# Replacements in a minibinder against a prolyl oligopeptidase family protein

A surface that mixes nonpolar side chains with charged and polar groups poses a chemical problem: a binder must cover the former without stranding the latter away from water. Here that surface is formed by helices and strands of a prolyl oligopeptidase family protein from Polystyrenella longa, and the binder has 63 residues. All structures and changes in binding are computed predictions, not measurements.

Target sequence: MGGGSALVFTGRHPVKVKAVCDVFGITDYAKFHYQGSYNDSLKAAFGGSPLQQPKYYSERSAINYINVLKNKPVLILHGDQDAVVPQSNSDDMVNKLTVAGGKVKYFVVPGMAHDNAIIKNLEHKVLNYLMGTESQ

Starting binder: MKIKLIKAEDGGYLVKFGDIVAFVIPLHNEEALRILYEILKRKGLIPEEFKTFEDFLKSAEEQ

Co-folded model of the target and the binder:
């Protein structure tokens, strides 16, 4: 399960999570399937296409948990050169949360690919987020 | 205040800061958790008994 699984966990277990960070996550698995490069891998993992397994794709897609996530502080990190998970996954999620009135902070690192080093690159943003949620 | 790591029933690592879950890290992304551990350790937020990432990760096996 990709980085978007933190958002899904929060959506399913809101009492357990006061704030959440998503790192370059897939937030809409059906859309990601049709964007192209990993559709065979998704079919293997989910037991079919989005048409064949619609519940499996939707249950794992953070965009279906907006009504819960809008009530949580959300931090989203993405590189603008991410060729594995297109930035549009995070753009769409941020837009939906913002329209719903959610508390989202979004940082895009220019020139960064699909790389966990983004967490270190944005270390101060991550720490400020953690320290800010502690005080609440 | 010290970070605690919990392995959740649906397969994520919960990174708790006091009573607050601040991160949920997918089990398959240990590299992300290692990077976060190193950041938190530099800030004195990791309990001193977890001197290595491997010790910290092992602590999660017990809930």
């Amino acid at each position: 399960m990709g980085g978007g699984s933190a958002l899904v966990f929060t959506g399913r277990h809101p009492v357990k999570v006061k704030a959440v960070c998503d790192v370059f996550g897939i937030t809409d698995y059906a859309k990601f399937h049709y964007q192209g490069s990993y559709n065979d891998s998704l079919k293997a993992a989910f037991g079919g296409s989005p048409l064949q397994q619609p519940k499996y794709y939707s249950e794992r897609s953070a965009i279906n948990y907006i009504n819960v996530l809008k009530n949580k502080p959300v931090l989203i990190l993405h590189g603008d050169q991410d060729a594995v998970v297109p930035q549009s996954n995070s753009d769409d999620m941020v837009n939906k949360l913002t329209v719903a009135g959610g508390k989202v902070k979004y940082f895009v690192v220019p020139g960064m690919a699909h790389d966990n080093a983004i967490i270190k690159n944005l270390e101060h943003k991550v720490l400020n987020y953690l320290m800010g949620t502690e005080s609440q | 205040m010290k970070i605690k790591l919990i392995k959740a029933e649906d397969g994520g690592y919960l990174v708790k800061f006091g009573d607050i879950v601040a991160f949920v890290i997918p089990l398959h992304n240990e590299e992300a958790l290692r990077i976060l551990y190193e950041i938190l350790k530099r800030k004195g937020l990791i309990p001193e008994e977890f001197k290595t990432f491997e010790d910290f990760l092992k602590s999660a096996e017990e809930q």

Each variant is compared with the parent sequence, the best design up to that point. Residues belong to the binder unless marked as the target's.

## 1. p.Val21Gln

Val21, in a loop, rests against target Val17. When p.Val21Gln is evaluated for its effect on binding, the prediction is neutral, and the parent stays. Gln21 only grazes target Lys16, Val17 and Ala19, apparently exchanging one modest contact for other weak ones.

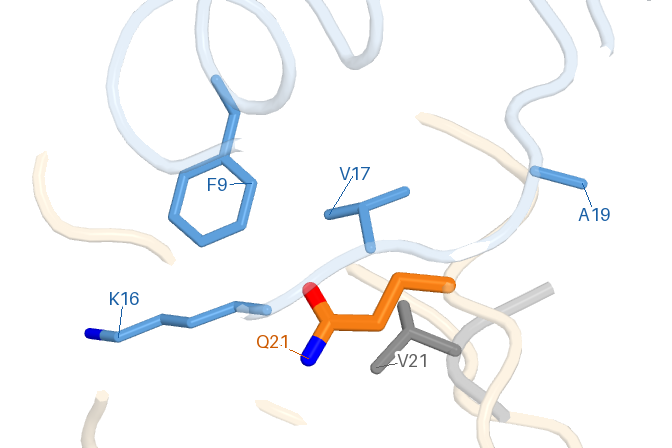
Close-up of p.Val21Gln, with the old side chain gray, the new one orange, and target Phe9, Lys16, Val17 and Ala19 blue. Throughout, dashed lines are the polar contacts of just the one model drawn; the text counts only contacts that most of the models share.

## 2. p.Ala22Tyr

Ala22, in strand 3, touches target Leu130. For the p.Ala22Tyr variant, predicted affinity holds steady, and the parent is retained. Tyrosine meets the same leucine, so its ring seems to add little in this pose.

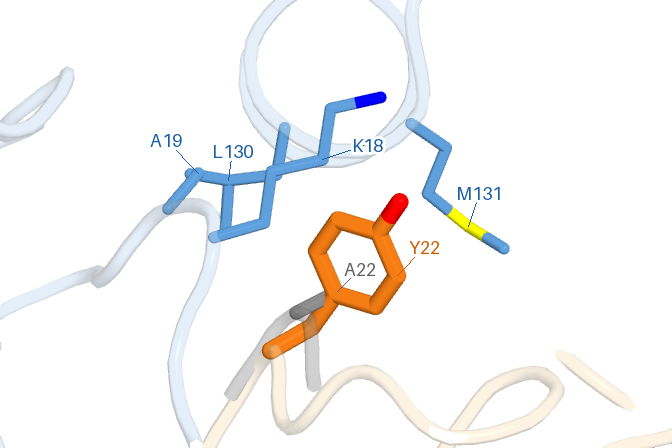
Close-up of p.Ala22Tyr with target Lys18, Ala19, Leu130 and Met131.

## 3. p.Phe17Val

Phe17, in strand 2, lies against target Glu134. With p.Phe17Val introduced, modelled affinity is about the same, and the parent stays. Val17 reaches target Leu130 while Ala22 loses it, suggesting an even trade of nonpolar packing.

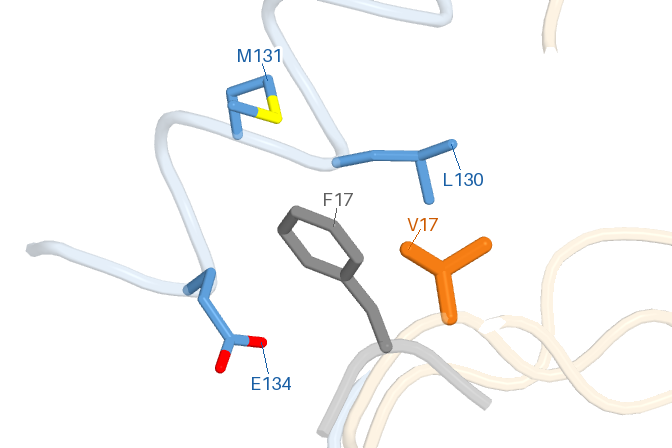
Close-up of p.Phe17Val with target Leu130, Met131 and Glu134.

## 4. p.Gly12Ser/p.Val21Gln

Gly12, in strand 2, has no stable target contact, and Val21 touches target Val17. The p.Gly12Ser/p.Val21Gln variant is expected to bind more strongly and becomes the parent.

The binder shifts: Gln21 meets target Lys18, Leu14 reaches target Ala6, and Ala22 leaves target Leu130 to form backbone hydrogen bonds with target Lys16 and Lys18. This strand-like pairing probably underlies the gain. Since Gln21 alone is neutral, Ser12 appears to matter, alone or with it, despite making no steady contact.

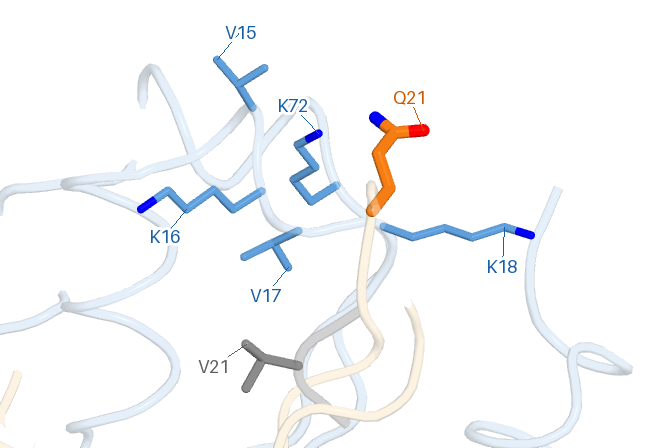
Close-up of p.Val21Gln with target Lys16, Val17 and Lys18, the old binder superposed on the new pose.

## 5. p.Glu9Gln/p.Ile39Trp

Loop residue Glu9 has no lasting contact, whereas Ile39, in helix 1, nestles among target Ile119, Lys120, Glu123 and Leu127. In predicted binding, p.Glu9Gln/p.Ile39Trp versus the parent gives a large advantage to the parent. No reliable pose emerges. Tryptophan may be too bulky to fit between the helices, although its effect is not isolated.

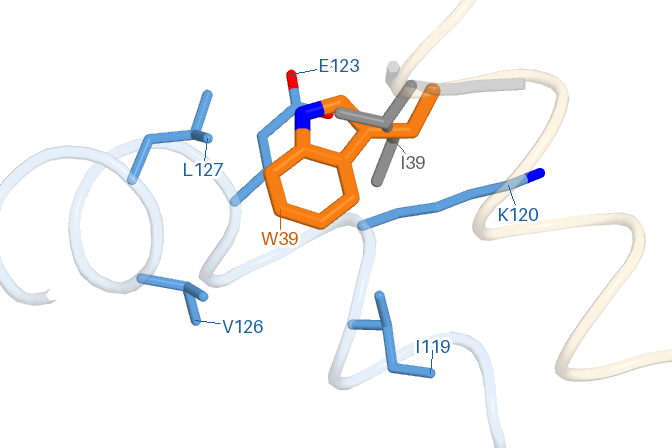
Close-up of p.Ile39Trp with target Ile119, Lys120, Glu123 and Leu127.

## 6. p.Lys16Arg/p.Glu31Leu/p.Ile39Asp

Lys16, in strand 2, brushes target Phe9. In helix 1, Glu31 hydrogen-bonds to target Asn116, and Ile39 contacts the target helix bearing Ile119 and Leu127. The binding prediction for p.Lys16Arg/p.Glu31Leu/p.Ile39Asp is strongly unfavorable. The binder cannot be placed with confidence. Plausible causes include a carboxylate facing nonpolar residues and a leucine side chain unable to hydrogen-bond.

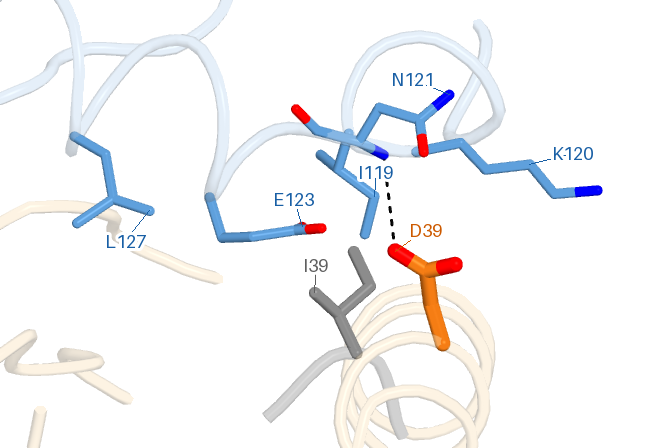
Close-up of p.Ile39Asp with target Ile119, Lys120, Glu123 and Leu127.

## 7. p.Ala32Glu

Ala32, in helix 1, abuts target Asn116. For the p.Ala32Glu variant, computed affinity declines. Glu32 keeps that contact, but Asn29 loses its hydrogen bond to the same asparagine, and new contacts with target Gly3 apparently do not compensate. The added charge may disturb this polar cluster.

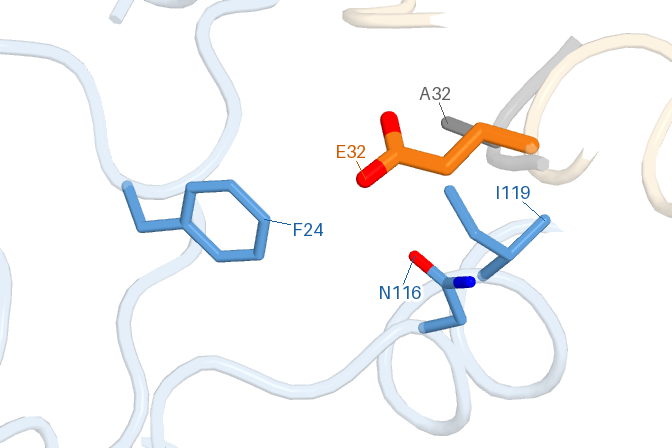
Close-up of p.Ala32Glu with target Phe24, Asn116 and Ile119.

## 8. p.Leu14Asn/p.Arg42Tyr/p.Gln63Ala

Leu14, in strand 2, touches target Ala6; Arg42, in helix 1, forms a salt bridge with target Glu123 near target Lys120; terminal Gln63 has no steady partner. With p.Leu14Asn/p.Arg42Tyr/p.Gln63Ala introduced, predicted affinity falls sharply. Asn14 scarcely reaches the alanine, Tyr42 disengages, and Ala22 loses its backbone bond to target Lys16. Lost packing and lost charge pairing may both contribute.

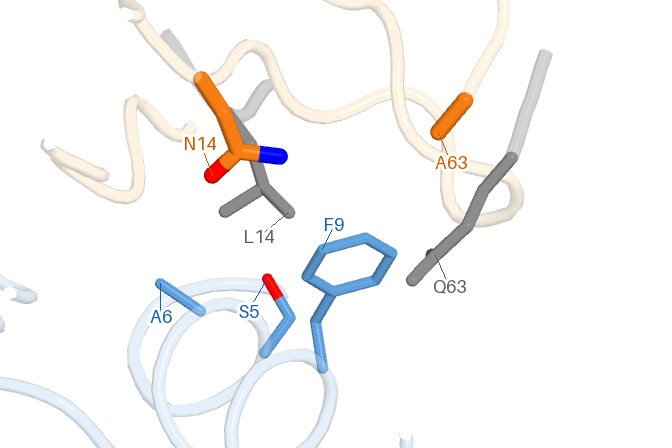
Close-up of p.Leu14Asn/p.Gln63Ala with target Ser5, Ala6 and Phe9.

## 9. p.Pro26Gly

Pro26, in strand 3, lies against target Ala6, Cys21 and Asp22. The p.Pro26Gly variant is expected to bind far more strongly and becomes the parent. Gly26 forms a backbone hydrogen bond with target Cys21. Proline lacks an amide hydrogen and constrains the chain, so its removal probably lets the two strands pair over a longer stretch.

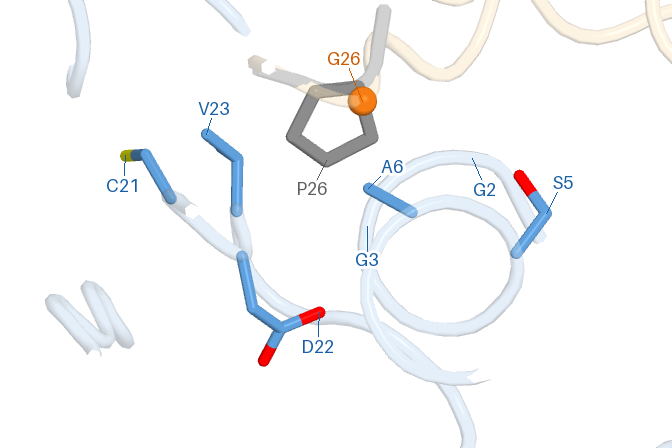
Close-up of p.Pro26Gly with target Ala6, Cys21, Asp22 and Val23.

## 10. p.Phe17Ser/p.Leu40Phe

Phe17 now covers target Leu130, while Leu40, in helix 1, skims target Leu127 and Leu130. Comparing p.Phe17Ser/p.Leu40Phe with the parent, modelled binding heavily favors the parent. Phe40 engages target Leu127, but Ser17 loses contact and Phe23 leaves target Cys21. Serine may remove useful nonpolar cover, or the new ring may displace its neighbors.

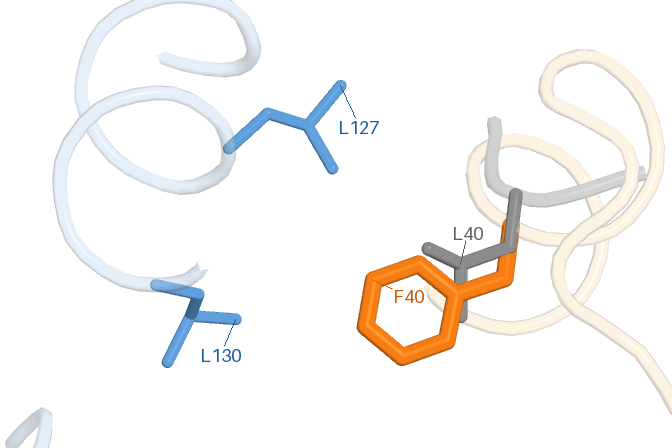
Close-up of p.Leu40Phe with target Leu127 and Leu130.

## 11. p.Ser12His/p.Ile20Leu/p.Phe23Leu

Ser12 now hydrogen-bonds to target Ser5, and loop residue Ile20 grazes target Val15 and Lys16. Phe23, in strand 3, contacts target Ala19, Cys21, Tyr129 and Leu130. Evaluated for binding, p.Ser12His/p.Ile20Leu/p.Phe23Leu is predicted to be unfavorable.

His12 keeps the hydrogen bond and adds another to the backbone of target Met1, while Leu20 changes little. Leu23 trades target Cys21 and Tyr129 for target Val126, and Gln21 leaves target Lys18. These mixed changes identify no clear cause.

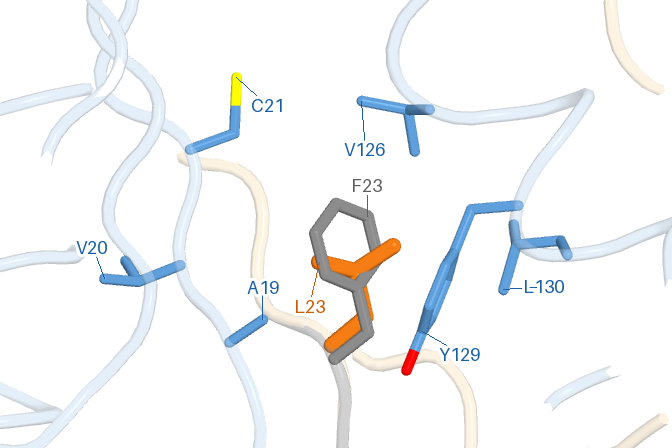
Close-up of p.Phe23Leu with target Ala19, Cys21, Val126, Tyr129 and Leu130.

## 12. p.Ser12Ala/p.Leu14Phe/p.Ile39Val

Ser12 bonds to target Ser5, Leu14 rests on target Ser5, Ala6 and Phe9, and Ile39 spans target Ile119, Glu123 and Leu127. For the p.Ser12Ala/p.Leu14Phe/p.Ile39Val variant, predicted affinity declines steeply. Phe14 keeps the same partners, but Ala12 loses the hydrogen bond and Val39 retains only the glutamate. Either loss could contribute.

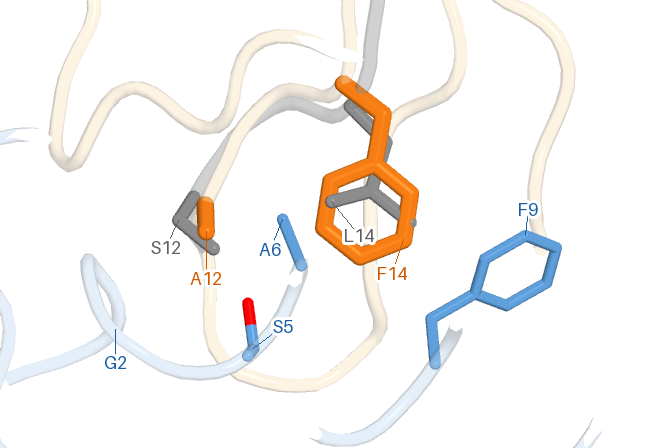
Close-up of p.Ser12Ala/p.Leu14Phe with target Gly2, Ser5, Ala6 and Phe9.

## 13. p.Ala22Tyr

Ala22 now pairs through its backbone with target Lys16 and Lys18. With p.Ala22Tyr introduced in this setting, computed affinity holds steady, and the parent stays. Tyr22 extends the pairing to target Ala19 and leans on target Lys16. The added contacts bring no evident advantage.

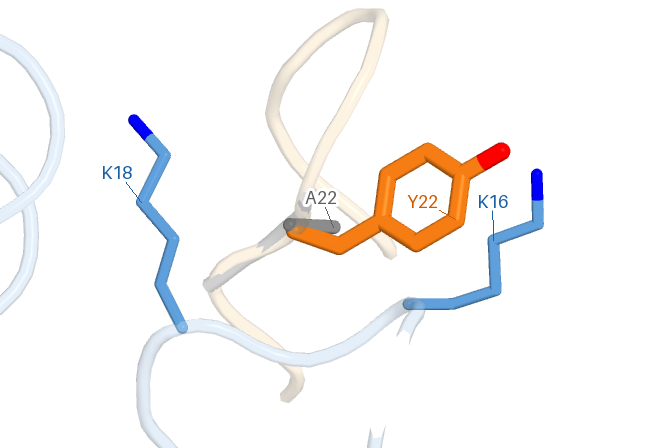
Close-up of p.Ala22Tyr with target Lys16 and Lys18.

## 14. p.Lys43Thr

Lys43, in helix 1, lies against target Leu127. The p.Lys43Thr variant is expected to bind on par with the parent, which is retained. The shorter threonine hardly reaches the leucine, suggesting that this contact contributes little.

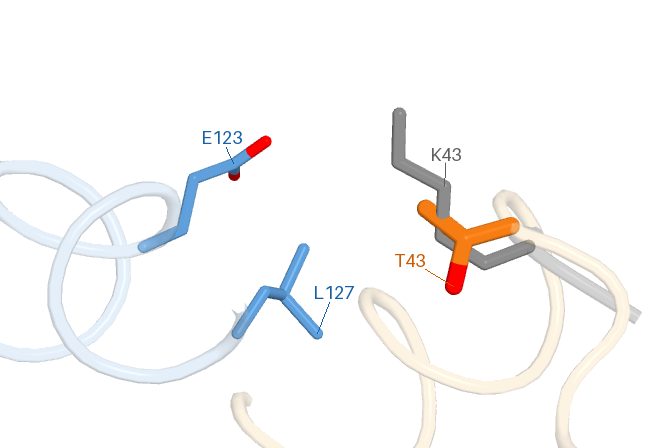
Close-up of p.Lys43Thr with target Glu123 and Leu127.

## 15. p.Ile25Tyr

Ile25, in strand 3, sits against target Cys21 and Val23. Between p.Ile25Tyr and the parent, predicted binding gives the parent a large advantage. Tyr25 exchanges target Val23 for target Val126, and Met1 loses target Leu130. The long, polar-tipped ring probably fits poorly in a space suited to a compact aliphatic group.

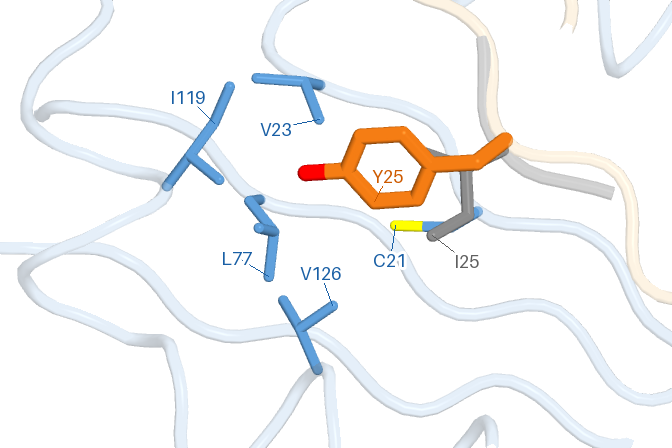
Close-up of p.Ile25Tyr with target Cys21, Val23, Ile119 and Val126.

## 16. p.Ile25Ala/p.Gly26Ser

Ile25 contacts target Cys21 and Val23, and Gly26 bonds to that cysteine's backbone. For p.Ile25Ala/p.Gly26Ser, the computed effect on binding is strongly unfavorable. Neither new residue holds a contact, and Ala22 loses its backbone bond to target Lys16. Alanine may underfill the site, or serine may hinder strand pairing.

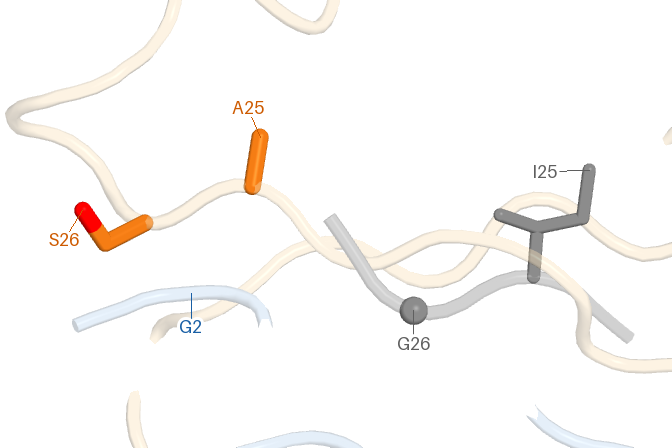
Close-up of p.Ile25Ala/p.Gly26Ser with target Gly2, the old binder superposed on the new pose.

## 17. p.Phe17Val/p.Ala22Tyr/p.His28Glu

Phe17 touches target Leu130, Ala22 pairs with target Lys16 and Lys18, and loop residue His28 rests on target Phe24. For the p.Phe17Val/p.Ala22Tyr/p.His28Glu variant, predicted affinity improves, and it becomes the parent.

Those contacts all persist. In addition, Tyr22 lies against target Phe9, Lys16 and Val17, Glu28 hydrogen-bonds to target His114, and Gln21 bonds to the backbone of target Val15. Because Val17 and Tyr22 are individually neutral in earlier variants, the Glu28 bond is a plausible contributor, but a joint effect cannot be excluded.

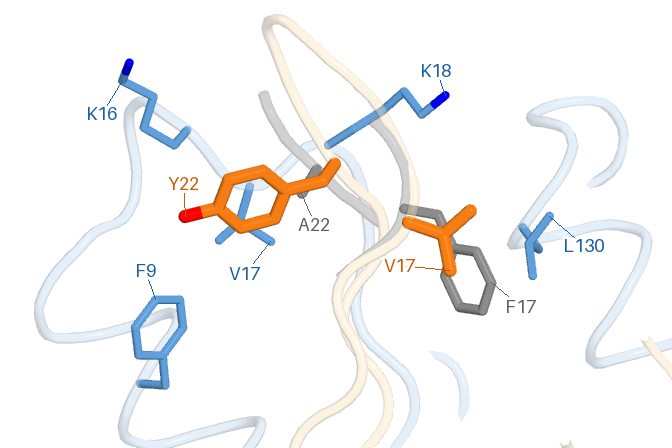
Close-up of p.Phe17Val/p.Ala22Tyr with target Phe9, Lys16, Val17, Lys18 and Leu130.

## 18. p.Gln21Asp/p.Asn29Tyr/p.Gln63Met

Among these loop residues, Gln21 bonds to the backbone of target Val15 and touches target Lys16 and Lys18, Asn29 bonds to target Asn116, and Gln63 has no stable contact. With p.Gln21Asp/p.Asn29Tyr/p.Gln63Met introduced, modelled affinity falls sharply. No dependable pose is available to explain this, although removing the hydrogen-bonding amides at positions 21 and 29 may be responsible.

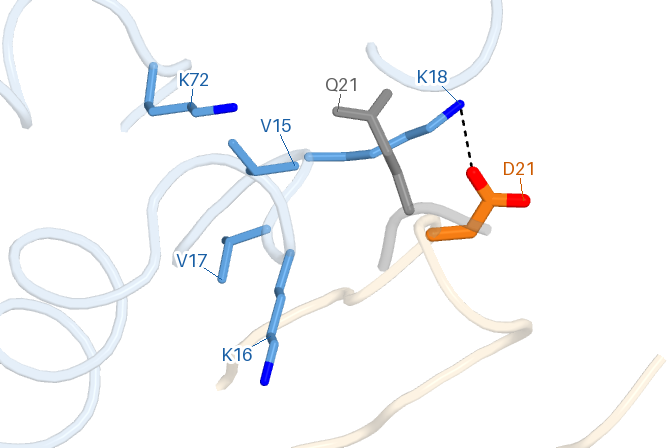
Close-up of p.Gln21Asp with target Val15, Lys16 and Lys18.

## 19. p.Phe23Ala/p.Ala32Ile/p.Ile35His

Phe23 contacts target Ala19, Cys21, Tyr129 and Leu130. In helix 1, Ala32 touches target Asn116, and Ile35 meets target Asn116, Ile119 and Lys120. The p.Phe23Ala/p.Ala32Ile/p.Ile35His variant is expected to bind about as well as the parent, which stays.

Ala23 keeps only target Ala19 and Leu130, and Asn29 loses its hydrogen bond. However, Ile32 gains target Val23, Phe24 and Ile119, and His35 hydrogen-bonds to target Lys120. Gains along the helix may offset the losses.

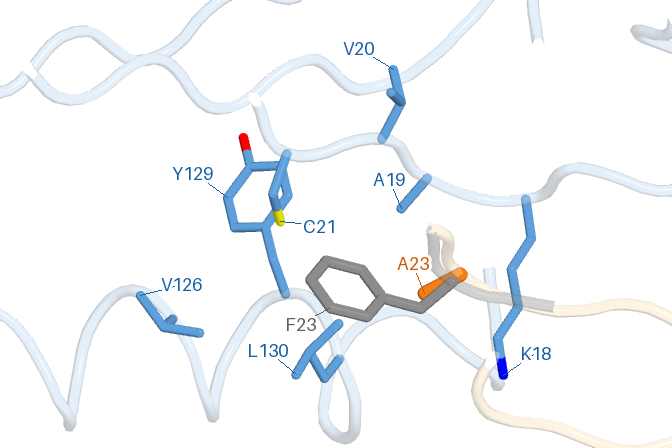
Close-up of p.Phe23Ala with target Ala19, Cys21, Tyr129 and Leu130.

## The resulting design

The best design is variant 17, which is predicted to bind far more strongly than the starting binder, with a confidently modelled interface. It carries p.Gly12Ser/p.Phe17Val/p.Val21Gln/p.Ala22Tyr/p.Pro26Gly/p.His28Glu.

Final binder: MKIKLIKAEDGSYLVKVGDIQYFVIGLENEEALRILYEILKRKGLIPEEFKTFEDFLKSAEEQ

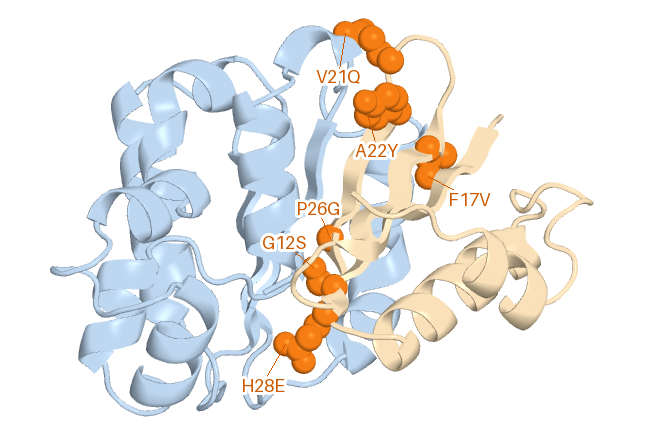
The final complex, with the target pale blue, the binder pale orange, and side chains that differ from the start as orange spheres.

## What the target wants from a binder

The predictions favor a binder whose strand 3 pairs with the target backbone from Lys16 to Cys21, through binder positions 22, 24 and 26. Glycine in place of proline at 26 is the clearest single gain, and isoleucine is much preferred to tyrosine at 25.

Around this strand they favor medium-sized nonpolar side chains: Leu14 against target Ala6 and Phe9, valine or phenylalanine at 17 against target Leu130, and Ile39 against target Ile119 and Leu127. The favored designs also carry Ser12 and pair Gln21 with target Val15, Glu28 with target His114, Asn29 and Glu31 with target Asn116, and Arg42 with target Glu123. Most of these preferences are inferred from combined replacements. Position 22 accepts alanine or tyrosine, 43 accepts threonine, and the ring at 23 appears dispensable when helix 1 gains contacts.

The predictions argue directly against proline at 26, tyrosine at 25 and glutamate at 32. With less certainty, they also discourage small polar residues at 14 and 17, alanine at 25 together with serine at 26, and a bulkier, shorter or charged side chain at 39.